Researcher: This site asks an antibody to cover hydrophobic side chains, satisfy a strand's backbone and accommodate charges on the neighbouring helix. The target is a histidine kinase/HSP90-like ATPase domain-containing protein from Actinomycetota.

Target sequence: MTGADQQDTITLRLPPSRAFADLSRVGLAALLRIHRIDPGDIGDLATSVHEIAREMTGGGSEVVVEFRITDTEIVVDLTGDGRTIRISSPRA

Starting antibody Fv: VH: QVQLVQSGAEVKKPGASVKVSCKAFGYTSTRYLIHWVRQAPGQGLEWVGWIKPKNGETNYAQKFQGRVTMTRDTSISTAYMELSRLRSDDTAVYYCARQKWIGSPFDIWGQGTMVTVSS VL: DIQMTQSPSSVSASVGDRVTIACRASESVFKLLNWYQQRPGKAPQLLIYAASKLQSGVPSRFSGSGSGTDFTLTINSLQPEDFATYYCQQVAEYPYTFGGGTKLEIK

Backbone model:
């Protein structure tokens, strides 16, 4: 058993430009549709993802956004400049 | 309504252990993380760690690693924190608080449990 | 660990005053910053989350602002029931850390 759900992991690599930050939110929305998850069931997760991605892409390094969808939760890890910020939401 | 109710005050000697309970009311307890935060008399707030009641997964602050154990009993919507090898500087009010998802605030807190460690 | 520094450590003010409390993080916490009110002998209560969002049931005289490392809590038109200690908290990285608190006394 791993520390991450490797079966459902989707990774985006964003250049260090705020012009690309919204792709993290768009990617999350697409994954919700694929998994038939109602966006209303996950609260402010998408807003949080976008806000973090926007700040990180203003730095000097690429931003790696990792989406993991498990039976019980949706997890998003954002990594930029050696820092990883995790936000997650339980699935309804 | 929605609330977290904790067990009563404890007085312990150095070297002993204490186990504090936190019972959830008015909401689905397995949908929220339970955090533990302590506050020494006259001092600020210090995060101890969290447990996910649904699966028992835990995450402890490094300061408490090896001395704290968090468990739960989902059948009675109750989380527990056990702190071992107590010392006088563990004297504090211990709070439980819920968090809906990682990155969200602690929106509901228990009333606190005073743990006194006296030599 | 991310250190959270609050200032001032205490403030005395009159009913009707505007009070501003500062919180500074040692590294960016984005907008993952909360404010709590703790009245004497009571548990903390959530006031503001995500730096600026007002928790349900909290009076509109409370507001929060900031992003990154510098944050403020503002209380407009201070009321007698606002006597309490206020704490900021970052939830960006473990261990979650709180500021040292600001004790507000009403003159």
């Amino acid at each position: 058993m791993t520390g991450a759900d490797q079966q459902d992991t989707i990774t985006l690599r964003l250049p260090p430009s705020r012009a690309f930050a919204d792709l993290s939110r768009v990617g999350l929305a697409a994954l919700l549709r694929i998994h038939r998850i109602d966006p209303g069931d996950i609260g402010d997760l998408a807003t949080s993802v976008h806000e973090i991605a926007r700040e990180m892409t203003g730095g000097g390094s690429e931003v790696v956004v990792e989406f993991r969808i498990t039976d019980t939760e949706i997890v998003v890890d954002l990594t930029g400049d050696g820092r990883t910020i995790r936000i997650s939401s339980p699935r309804a | 309504q929605v609330q977290l109710v904790q067990s009563g005050a404890e007085v312990k000697k150095p070297g002993a252990s204490v186990k504090v309970s936190c019972k959830a009311f008015g909401y689905t307890s397995t949908r929220y993380l339970i955090h533990w935060v302590r506050q020494a008399p006259g001092q600020g707030l210090e995060w101890v760690g969290w447990i996910k009641p649904k699966n028992g997964e835990t995450n402890y602050a490094q300061k408490f690693q090896g001395r704290v154990t968090m468990t739960r009993d989902t059948s009675i919507s109750t989380a527990y924190m056990e702190l071992s090898r107590l010392r006088s500087d563990d004297t504090a009010v211990y709070y439980c608080a819920r968090q809906k998802w990682i990155g969200s605030p602690f929106d509901i807190w228990g009333q606190g449990t005073m743990v006194t460690v006296s030599s | 660990d991310i250190q959270m520094t609050q200032s001032p450590s205490s403030v005395s003010a009159s009913v009707g005053d505007r009070v501003t409390i500062a919180c500074r993080a040692s590294e960016s916490v984005f907008k993952l910053l909360n404010w709590y009110q703790q009245r004497p002998g009571k548990a903390p209560q959530l006031l503001i989350y995500a730096a600026s969002k007002l928790q349900s049931g909290v009076p509109s005289r409370f507001s929060g602002s900031g992003s990154g490392t510098d944050f403020t809590l503002t209380i407009n038109s201070l009321q007698p029931e606002d006597f309490a200690t206020y704490y900021c908290q970052q939830v960006a990285e473990y261990p979650y850390t709180f500021g040292g608190g600001t004790k507000l006394e009403i003159k």

Modeller: All structures and binding outcomes here are computed, and none has been measured. Numbering is sequential along each chain. Binder residues carry VH or VL, and unlabelled residues are the target's. Each design is compared with the current lead, initially the starting antibody.

Researcher: VH Gly103 grazes Ile87, while VL Phe30 covers Ile52, Glu55, Met56 and Ile85. Does VH G103F + VL F30I leave the target bound more firmly?

Modeller: No, far less firmly, the prediction says. No reliable pose emerges, so contacts cannot show which replacement is responsible.

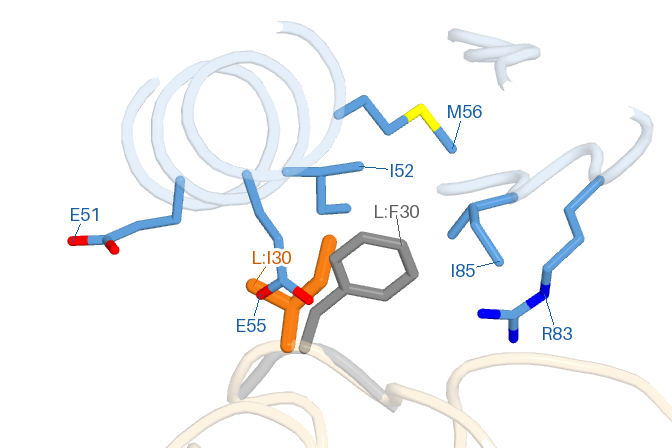
VL F30I is overlaid on the earlier pose near Ile52, Glu55, Met56 and Ile85, with the old side chain gray, the new orange and target residues blue. Here and below, any dashes link polar atoms that lie close in one sampled model; the description keeps to bonds found in a majority of the models.

Researcher: VH Trp101 rests against Gly43, Ser88 and Ser89, and VL Ala92 just reaches Ile85. Is binding better with VH W101L + VL A92W?

Modeller: No, it is predicted to be much worse, with the placement uncertain. Leucine may leave a gap, or the new tryptophan may crowd the strand.

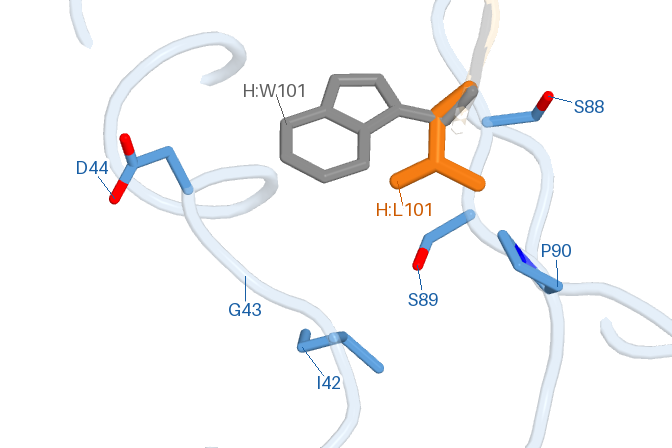
VH W101L is overlaid on the earlier pose near Gly43, Ser88 and Ser89.

Researcher: VH Arg31 brushes Pro90 and Ala92, VL Phe30 covers its hydrophobic patch, and VL Glu93 pairs with Arg83 and touches Ile85. Is VH R31L + VL F30L + VL E93D an improvement?

Modeller: No, it is a predicted step backward. VH Leu31 meets Arg91 and Ala92, but VL Leu30 misses Ile52, VL Asp93 has no stable contact, and VL Glu27 also loses its salt bridge to Arg83. The smaller VL side chains probably lack reach.

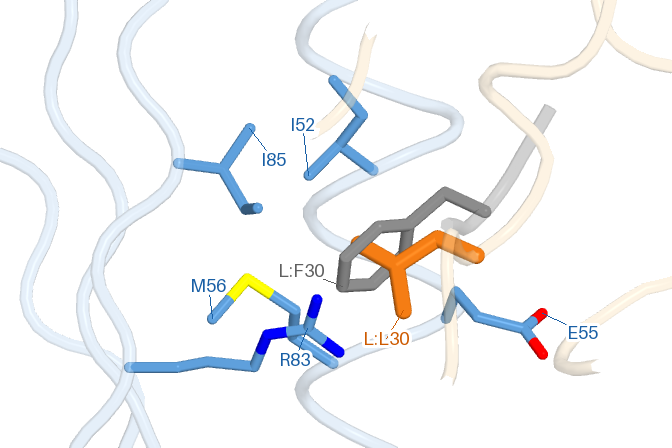
VL F30L is shown with Ile52, Glu55, Met56 and Ile85.

Researcher: VL Ser28 hydrogen-bonds to Glu55 and the backbone of Arg83, whose charge VL Glu93 complements. How does VL S28Y + VL E93Y affect recognition?

Modeller: Predicted recognition suffers greatly, and no dependable pose remains. Bulky rings may fit poorly here, and tyrosine cannot supply the salt bridge.

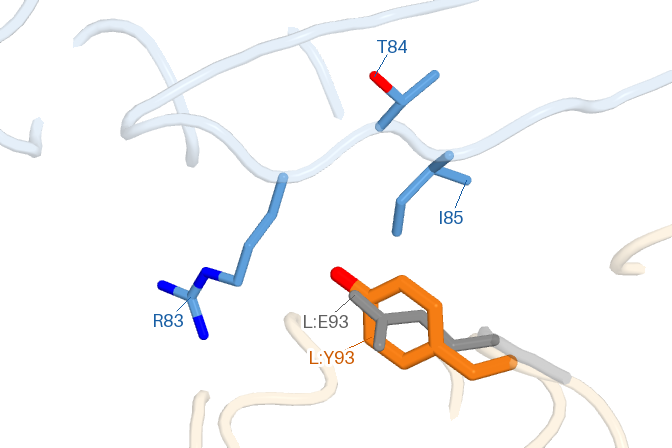
VL E93Y is shown with Arg83, Thr84 and Ile85.

Researcher: VH Ile102 lies against Arg86 and Ile87 and pairs backbones with Ser88, while VL Ser28 bonds to Glu55 and Arg83. Would you tag VH I102Y + VL S28R better, worse or a tie?

Modeller: Worse, as modelled. VH Tyr102 preserves the backbone pairing. VL Arg28 gains a salt bridge to Asp81, but gives up Glu55 and puts positive charge beside Arg83, which may outweigh the gain.

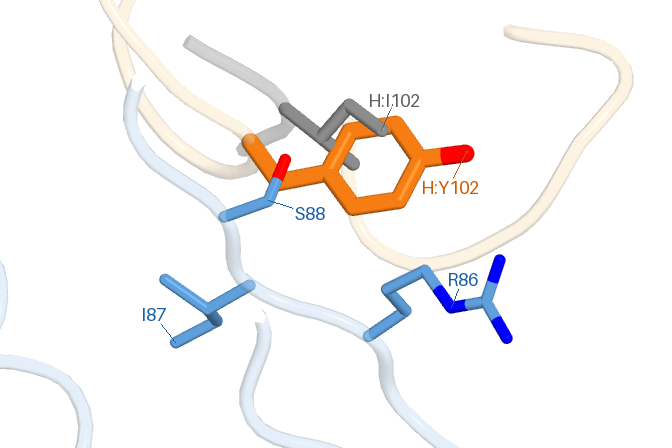
VH I102Y is shown with Arg86, Ile87 and Ser88.

Researcher: VH Arg31 skims Pro90 and Ala92, VH Leu33 has no lasting contact, and VH Ile102 follows the strand. Would VH R31V + VH L33Y + VH I102H make a poorer binder?

Modeller: No, a better one by prediction, and it becomes the current lead. VH Val31 meets Ala92, while VH Tyr33 covers Pro90 and hydrogen-bonds to Ser88. VH His102 keeps the backbone pairing and adds a bond to the Arg86 backbone. Aromatic packing on proline and the extra hydrogen bonds plausibly help, though their contributions cannot be separated.

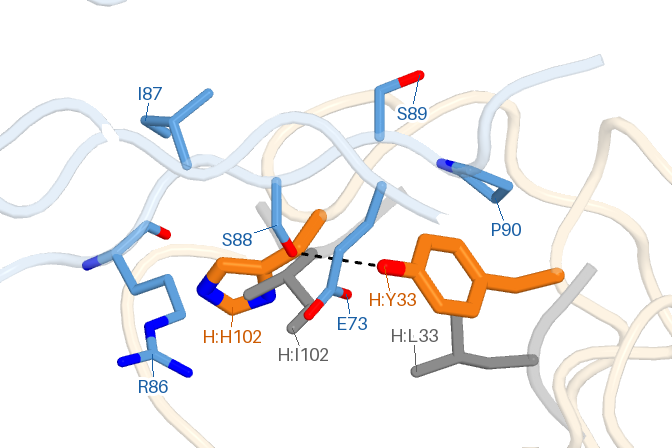
VH I102H and VH L33Y are shown with Arg86, Ser88 and Pro90.

Researcher: VH Thr30 lightly touches Pro90 and Arg91, and VL Phe30 sits against Ile52, Glu55, Met56 and Ile85. Is the target held more firmly with VH T30N + VL F30H?

Modeller: No, the computed hold is far weaker, without a trustworthy pose. Histidine may be too polar for that largely hydrophobic patch, although the VH replacement could also contribute.

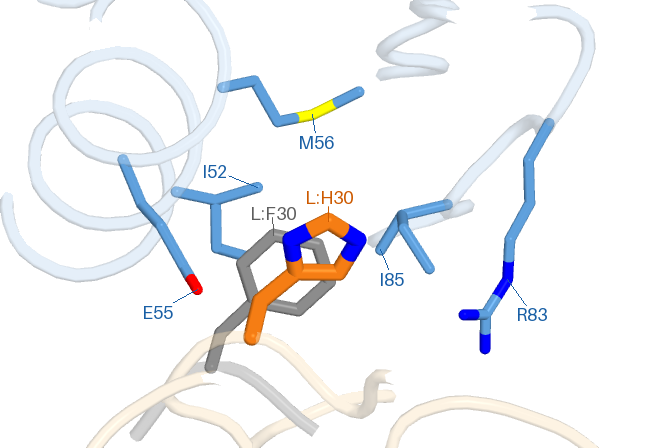
VL F30H is shown with Ile52, Glu55, Met56 and Ile85.

Researcher: VH Val31 leans on Ala92, and VL Lys31 hardly reaches Glu51. Does the antibody bind better with VH V31N + VL K31N?

Modeller: No, predicted binding is worse. VL Asn31 settles against Glu51, but VH Asn31 only grazes Pro90 and Ala92. Losing valine's nonpolar contact is a likely cost.

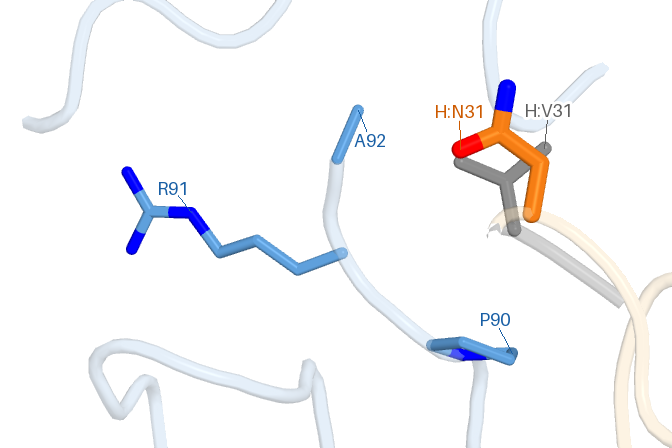
VH V31N is shown with Pro90, Arg91 and Ala92.

Researcher: VH Tyr33 engages Ser88 and Pro90, and VH Lys54 hydrogen-bonds to the Ala92 backbone. Does VH Y33H + VH K54I improve on the current lead?

Modeller: No, it is a modelled setback. VH His33 has no persistent contact, VH Ile54 merely brushes Thr72, and VH Trp101 trades Ile42 and Gly43 for Ser88. The grip on the target's C-terminal end probably loosens.

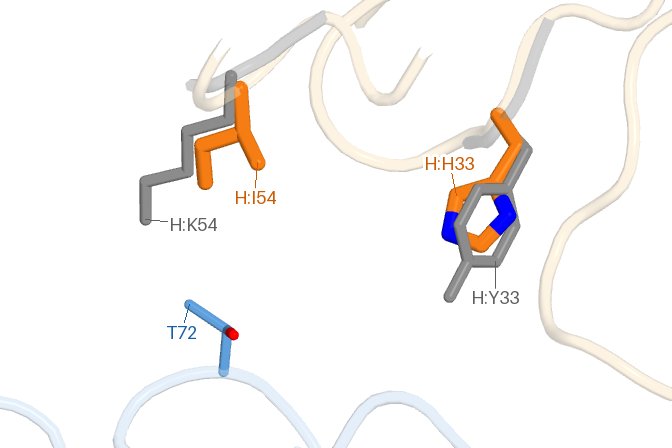
VH Y33H and VH K54I are shown with Thr72, with the old binder overlaid on the new pose.

Researcher: VH Val31 contacts the target's Ala92, while VL Ala92 skims Ile85. What does VH V31T + VL A92F do to recognition?

Modeller: It suffers badly in the prediction, and the pose is unresolved. Both designs with a large ring at VL position 92 behave this way, suggesting limited room, but neither isolates that replacement.

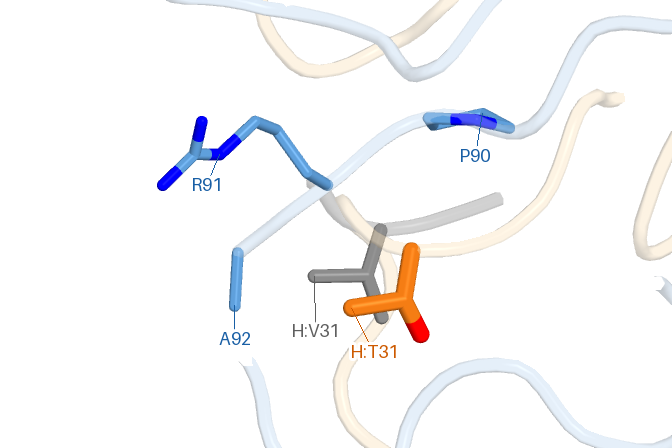
VH V31T is shown with Pro90, Arg91 and Ala92.

Researcher: VL Lys31 grazes Glu51, and VL Tyr94 has no regular target partner. Is VL K31N + VL Y94D better, worse or a tie?

Modeller: Better, as computed, so it becomes the current lead. VL Asn31 hydrogen-bonds to Glu51, which also gains a salt bridge from VL Lys53. Yet VL K31N also appears in a losing design, and VL Asp94 makes no stable contact, so the contacts only partly explain the gain.

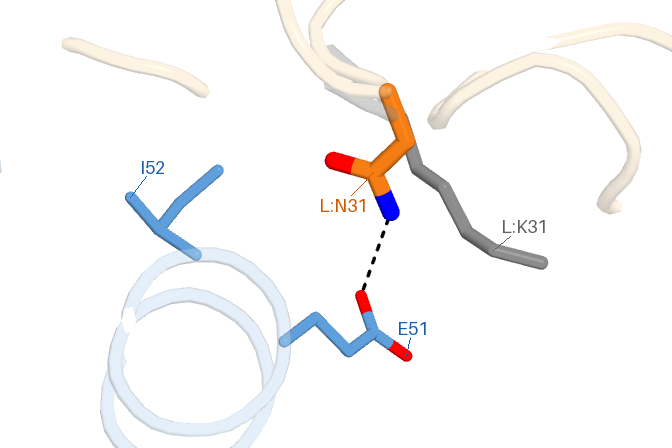
VL K31N is shown with Glu51 and Ile52.

Researcher: VH Gly103 just reaches Ile87, and VL Glu27 forms a salt bridge with Arg83. Suppose VH G103L + VL E27D is present. Is the binder poorer?

Modeller: Yes, far poorer by prediction. VH Leu103 presses against Ile87, but VL Asp27 scarcely reaches Arg83, VH Lys100 loses Asp41 and Ile42, and VL Asn31 loses its hydrogen bond. The shorter acid and the added bulk may both disturb the fit.

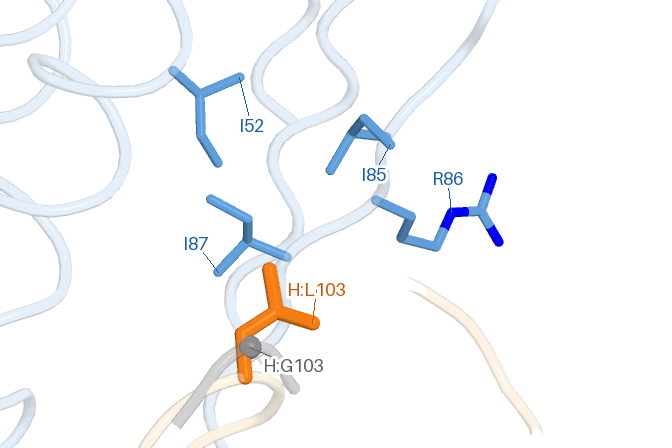
VH G103L is shown with Ile52, Ile85, Arg86 and Ile87.

Researcher: VH Tyr33 contacts Ser88 and Pro90, VH His102 pairs with the Ser88 backbone, and VL Asn31 bonds to Glu51. Does reverting them with VH Y33L + VH H102I + VL N31K give a firmer hold?

Modeller: No, a weaker hold is expected. Pro90 contact and backbone pairing survive, but the side-chain hydrogen bonds to Ser88 and Glu51 disappear. Those losses or the missing aromatic ring could be responsible.

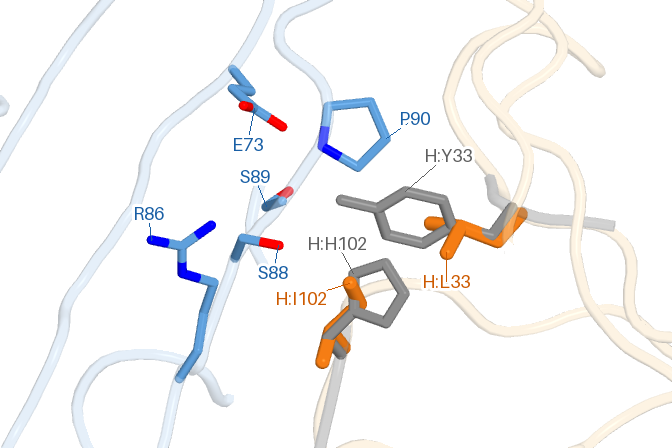
VH H102I and VH Y33L are shown with Arg86, Ser88 and Pro90.

Researcher: With VH Tyr33 on Ser88 and Pro90, and VL Phe30 on Ile52, Glu55, Met56 and Ile85, is binding better after VH Y33V + VL F30I?

Modeller: No, modelled binding is far worse. VH Val33 keeps Pro90 but loses Ser88, and VL Ile30 misses Met56. Smaller branched side chains probably cannot cover the surfaces that the rings do.

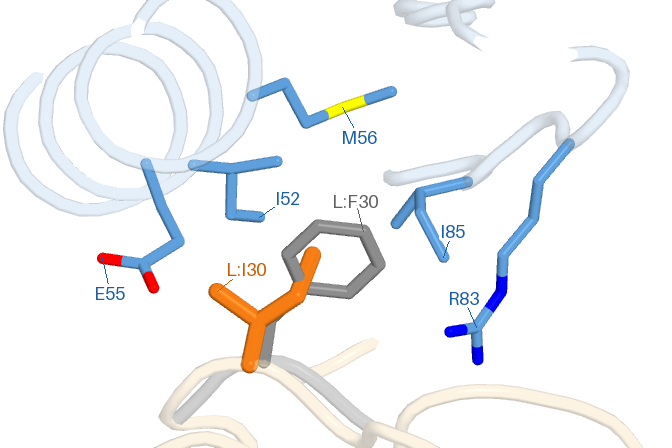
VL F30I is shown with Ile52, Glu55, Met56 and Ile85.

Researcher: VH Lys100 bonds to the Asp41 backbone and lies against Ile42, while VL Ser28 has a backbone bond with Arg83. Is VH K100V + VL S28E an improvement?

Modeller: No, it is a large predicted step backward. VL Glu28 keeps that bond, but VH Val100 only brushes Pro90, and VH Lys54 loses its bond to Ala92. Lysine's reach and donor group may matter, and the new glutamate could also repel Glu55.

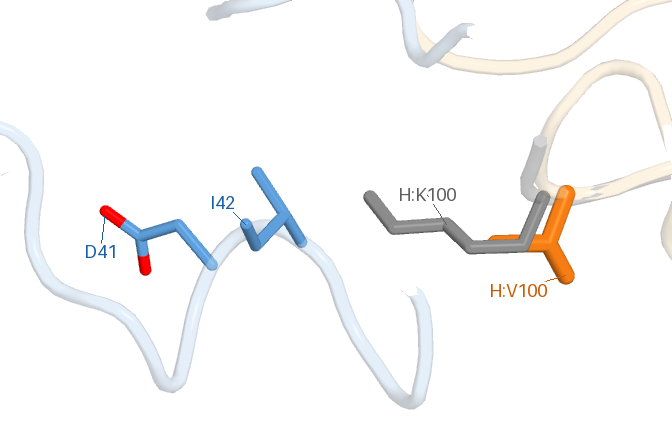
VH K100V is shown with Asp41 and Ile42.

Researcher: VH Tyr33 hydrogen-bonds to Ser88 and covers Pro90, while VL Val91 has no consistent target contact. How does recognition respond to VH Y33F + VL V91T?

Modeller: Predicted recognition improves, making this the current lead. VH Phe33 keeps Pro90, suggesting that the ring matters more than the hydroxyl. VL Thr91 has no stable contact either. Elsewhere, VH Trp101 bonds to the Ile42 backbone and VL Ser28 to Glu55, while Glu51 loses its hydrogen bond and salt bridge. Either replacement might subtly reseat the loops.

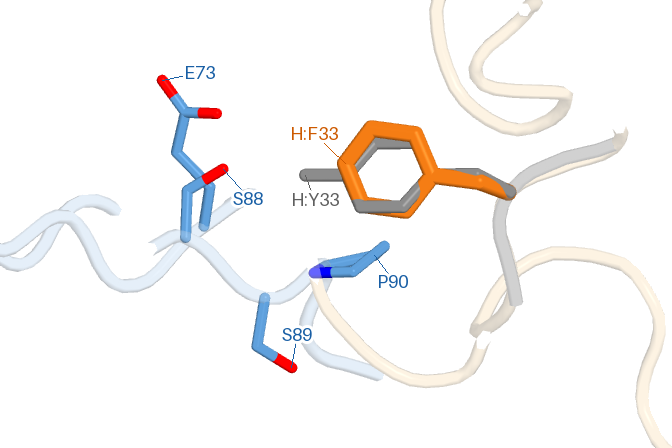
VH Y33F is shown with Glu73, Ser88, Ser89 and Pro90.

Researcher: VH Phe33 rests on Pro90, and VH His102 bonds to the backbones of Arg86 and Ser88. Would VH F33V + VH H102W make a poorer binder?

Modeller: Yes, a much poorer one is predicted. VH Val33 loses Pro90, and VH Trp102 keeps the Arg86 bond but no longer pairs with Ser88. Less packing at one position and more bulk at the other may misalign the strand contact.

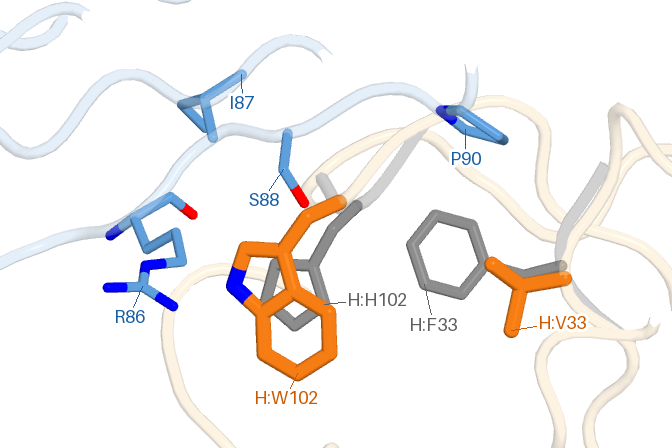
VH H102W and VH F33V are shown with Arg86, Ile87, Ser88 and Pro90.

Researcher: Which design is best overall?

Modeller: It is the one carrying VH R31V + VH L33F + VH I102H + VL K31N + VL V91T + VL Y94D, which is predicted to bind far better than the start, with a confidently modelled interface.

Final sequence: VH: QVQLVQSGAEVKKPGASVKVSCKAFGYTSTVYFIHWVRQAPGQGLEWVGWIKPKNGETNYAQKFQGRVTMTRDTSISTAYMELSRLRSDDTAVYYCARQKWHGSPFDIWGQGTMVTVSS VL: DIQMTQSPSSVSASVGDRVTIACRASESVFNLLNWYQQRPGKAPQLLIYAASKLQSGVPSRFSGSGSGTDFTLTINSLQPEDFATYYCQQTAEDPYTFGGGTKLEIK

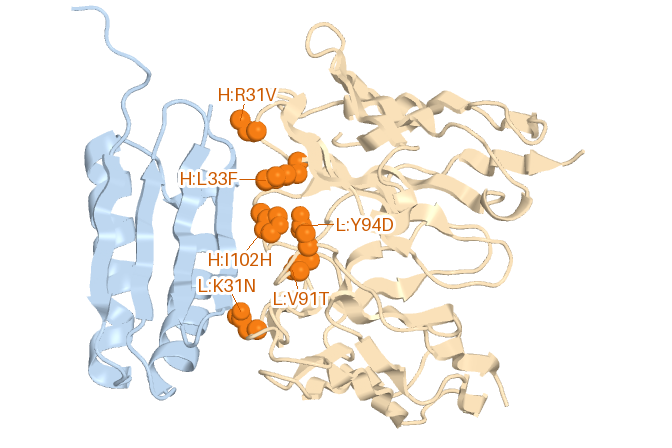
The whole final complex shows the target in pale blue and the binder in pale orange, with side chains that differ from the start as orange spheres.

Researcher: What does this target want from a binder?

Modeller: Every design combines replacements, so preferences at single positions are inferences. The predictions favor aromatic rings at VL Phe30 against Ile52, Met56 and Ile85, at VH Trp101 between helix and strand, and at VH Phe33 on Pro90. They also favor VH His102 hydrogen-bonding along the strand backbone, and nonpolar VH Val31 against Ala92.

Around that core, they favor long acids at VL Glu27 and VL Glu93 for Arg83, and small polar VL Ser28 near Glu55. VH Lys54 and VH Lys100 reach the target's backbone, while VH Lys52 and VL Lys53, neither of them varied, pair with Glu73 and Asp44.

The predictions argue against shrinking the aromatic anchors, shortening those acids or removing the backbone-binding lysines. They also disfavor bulky side chains at VH position 103 and VL positions 28 and 92, and rings larger than histidine at VH position 102.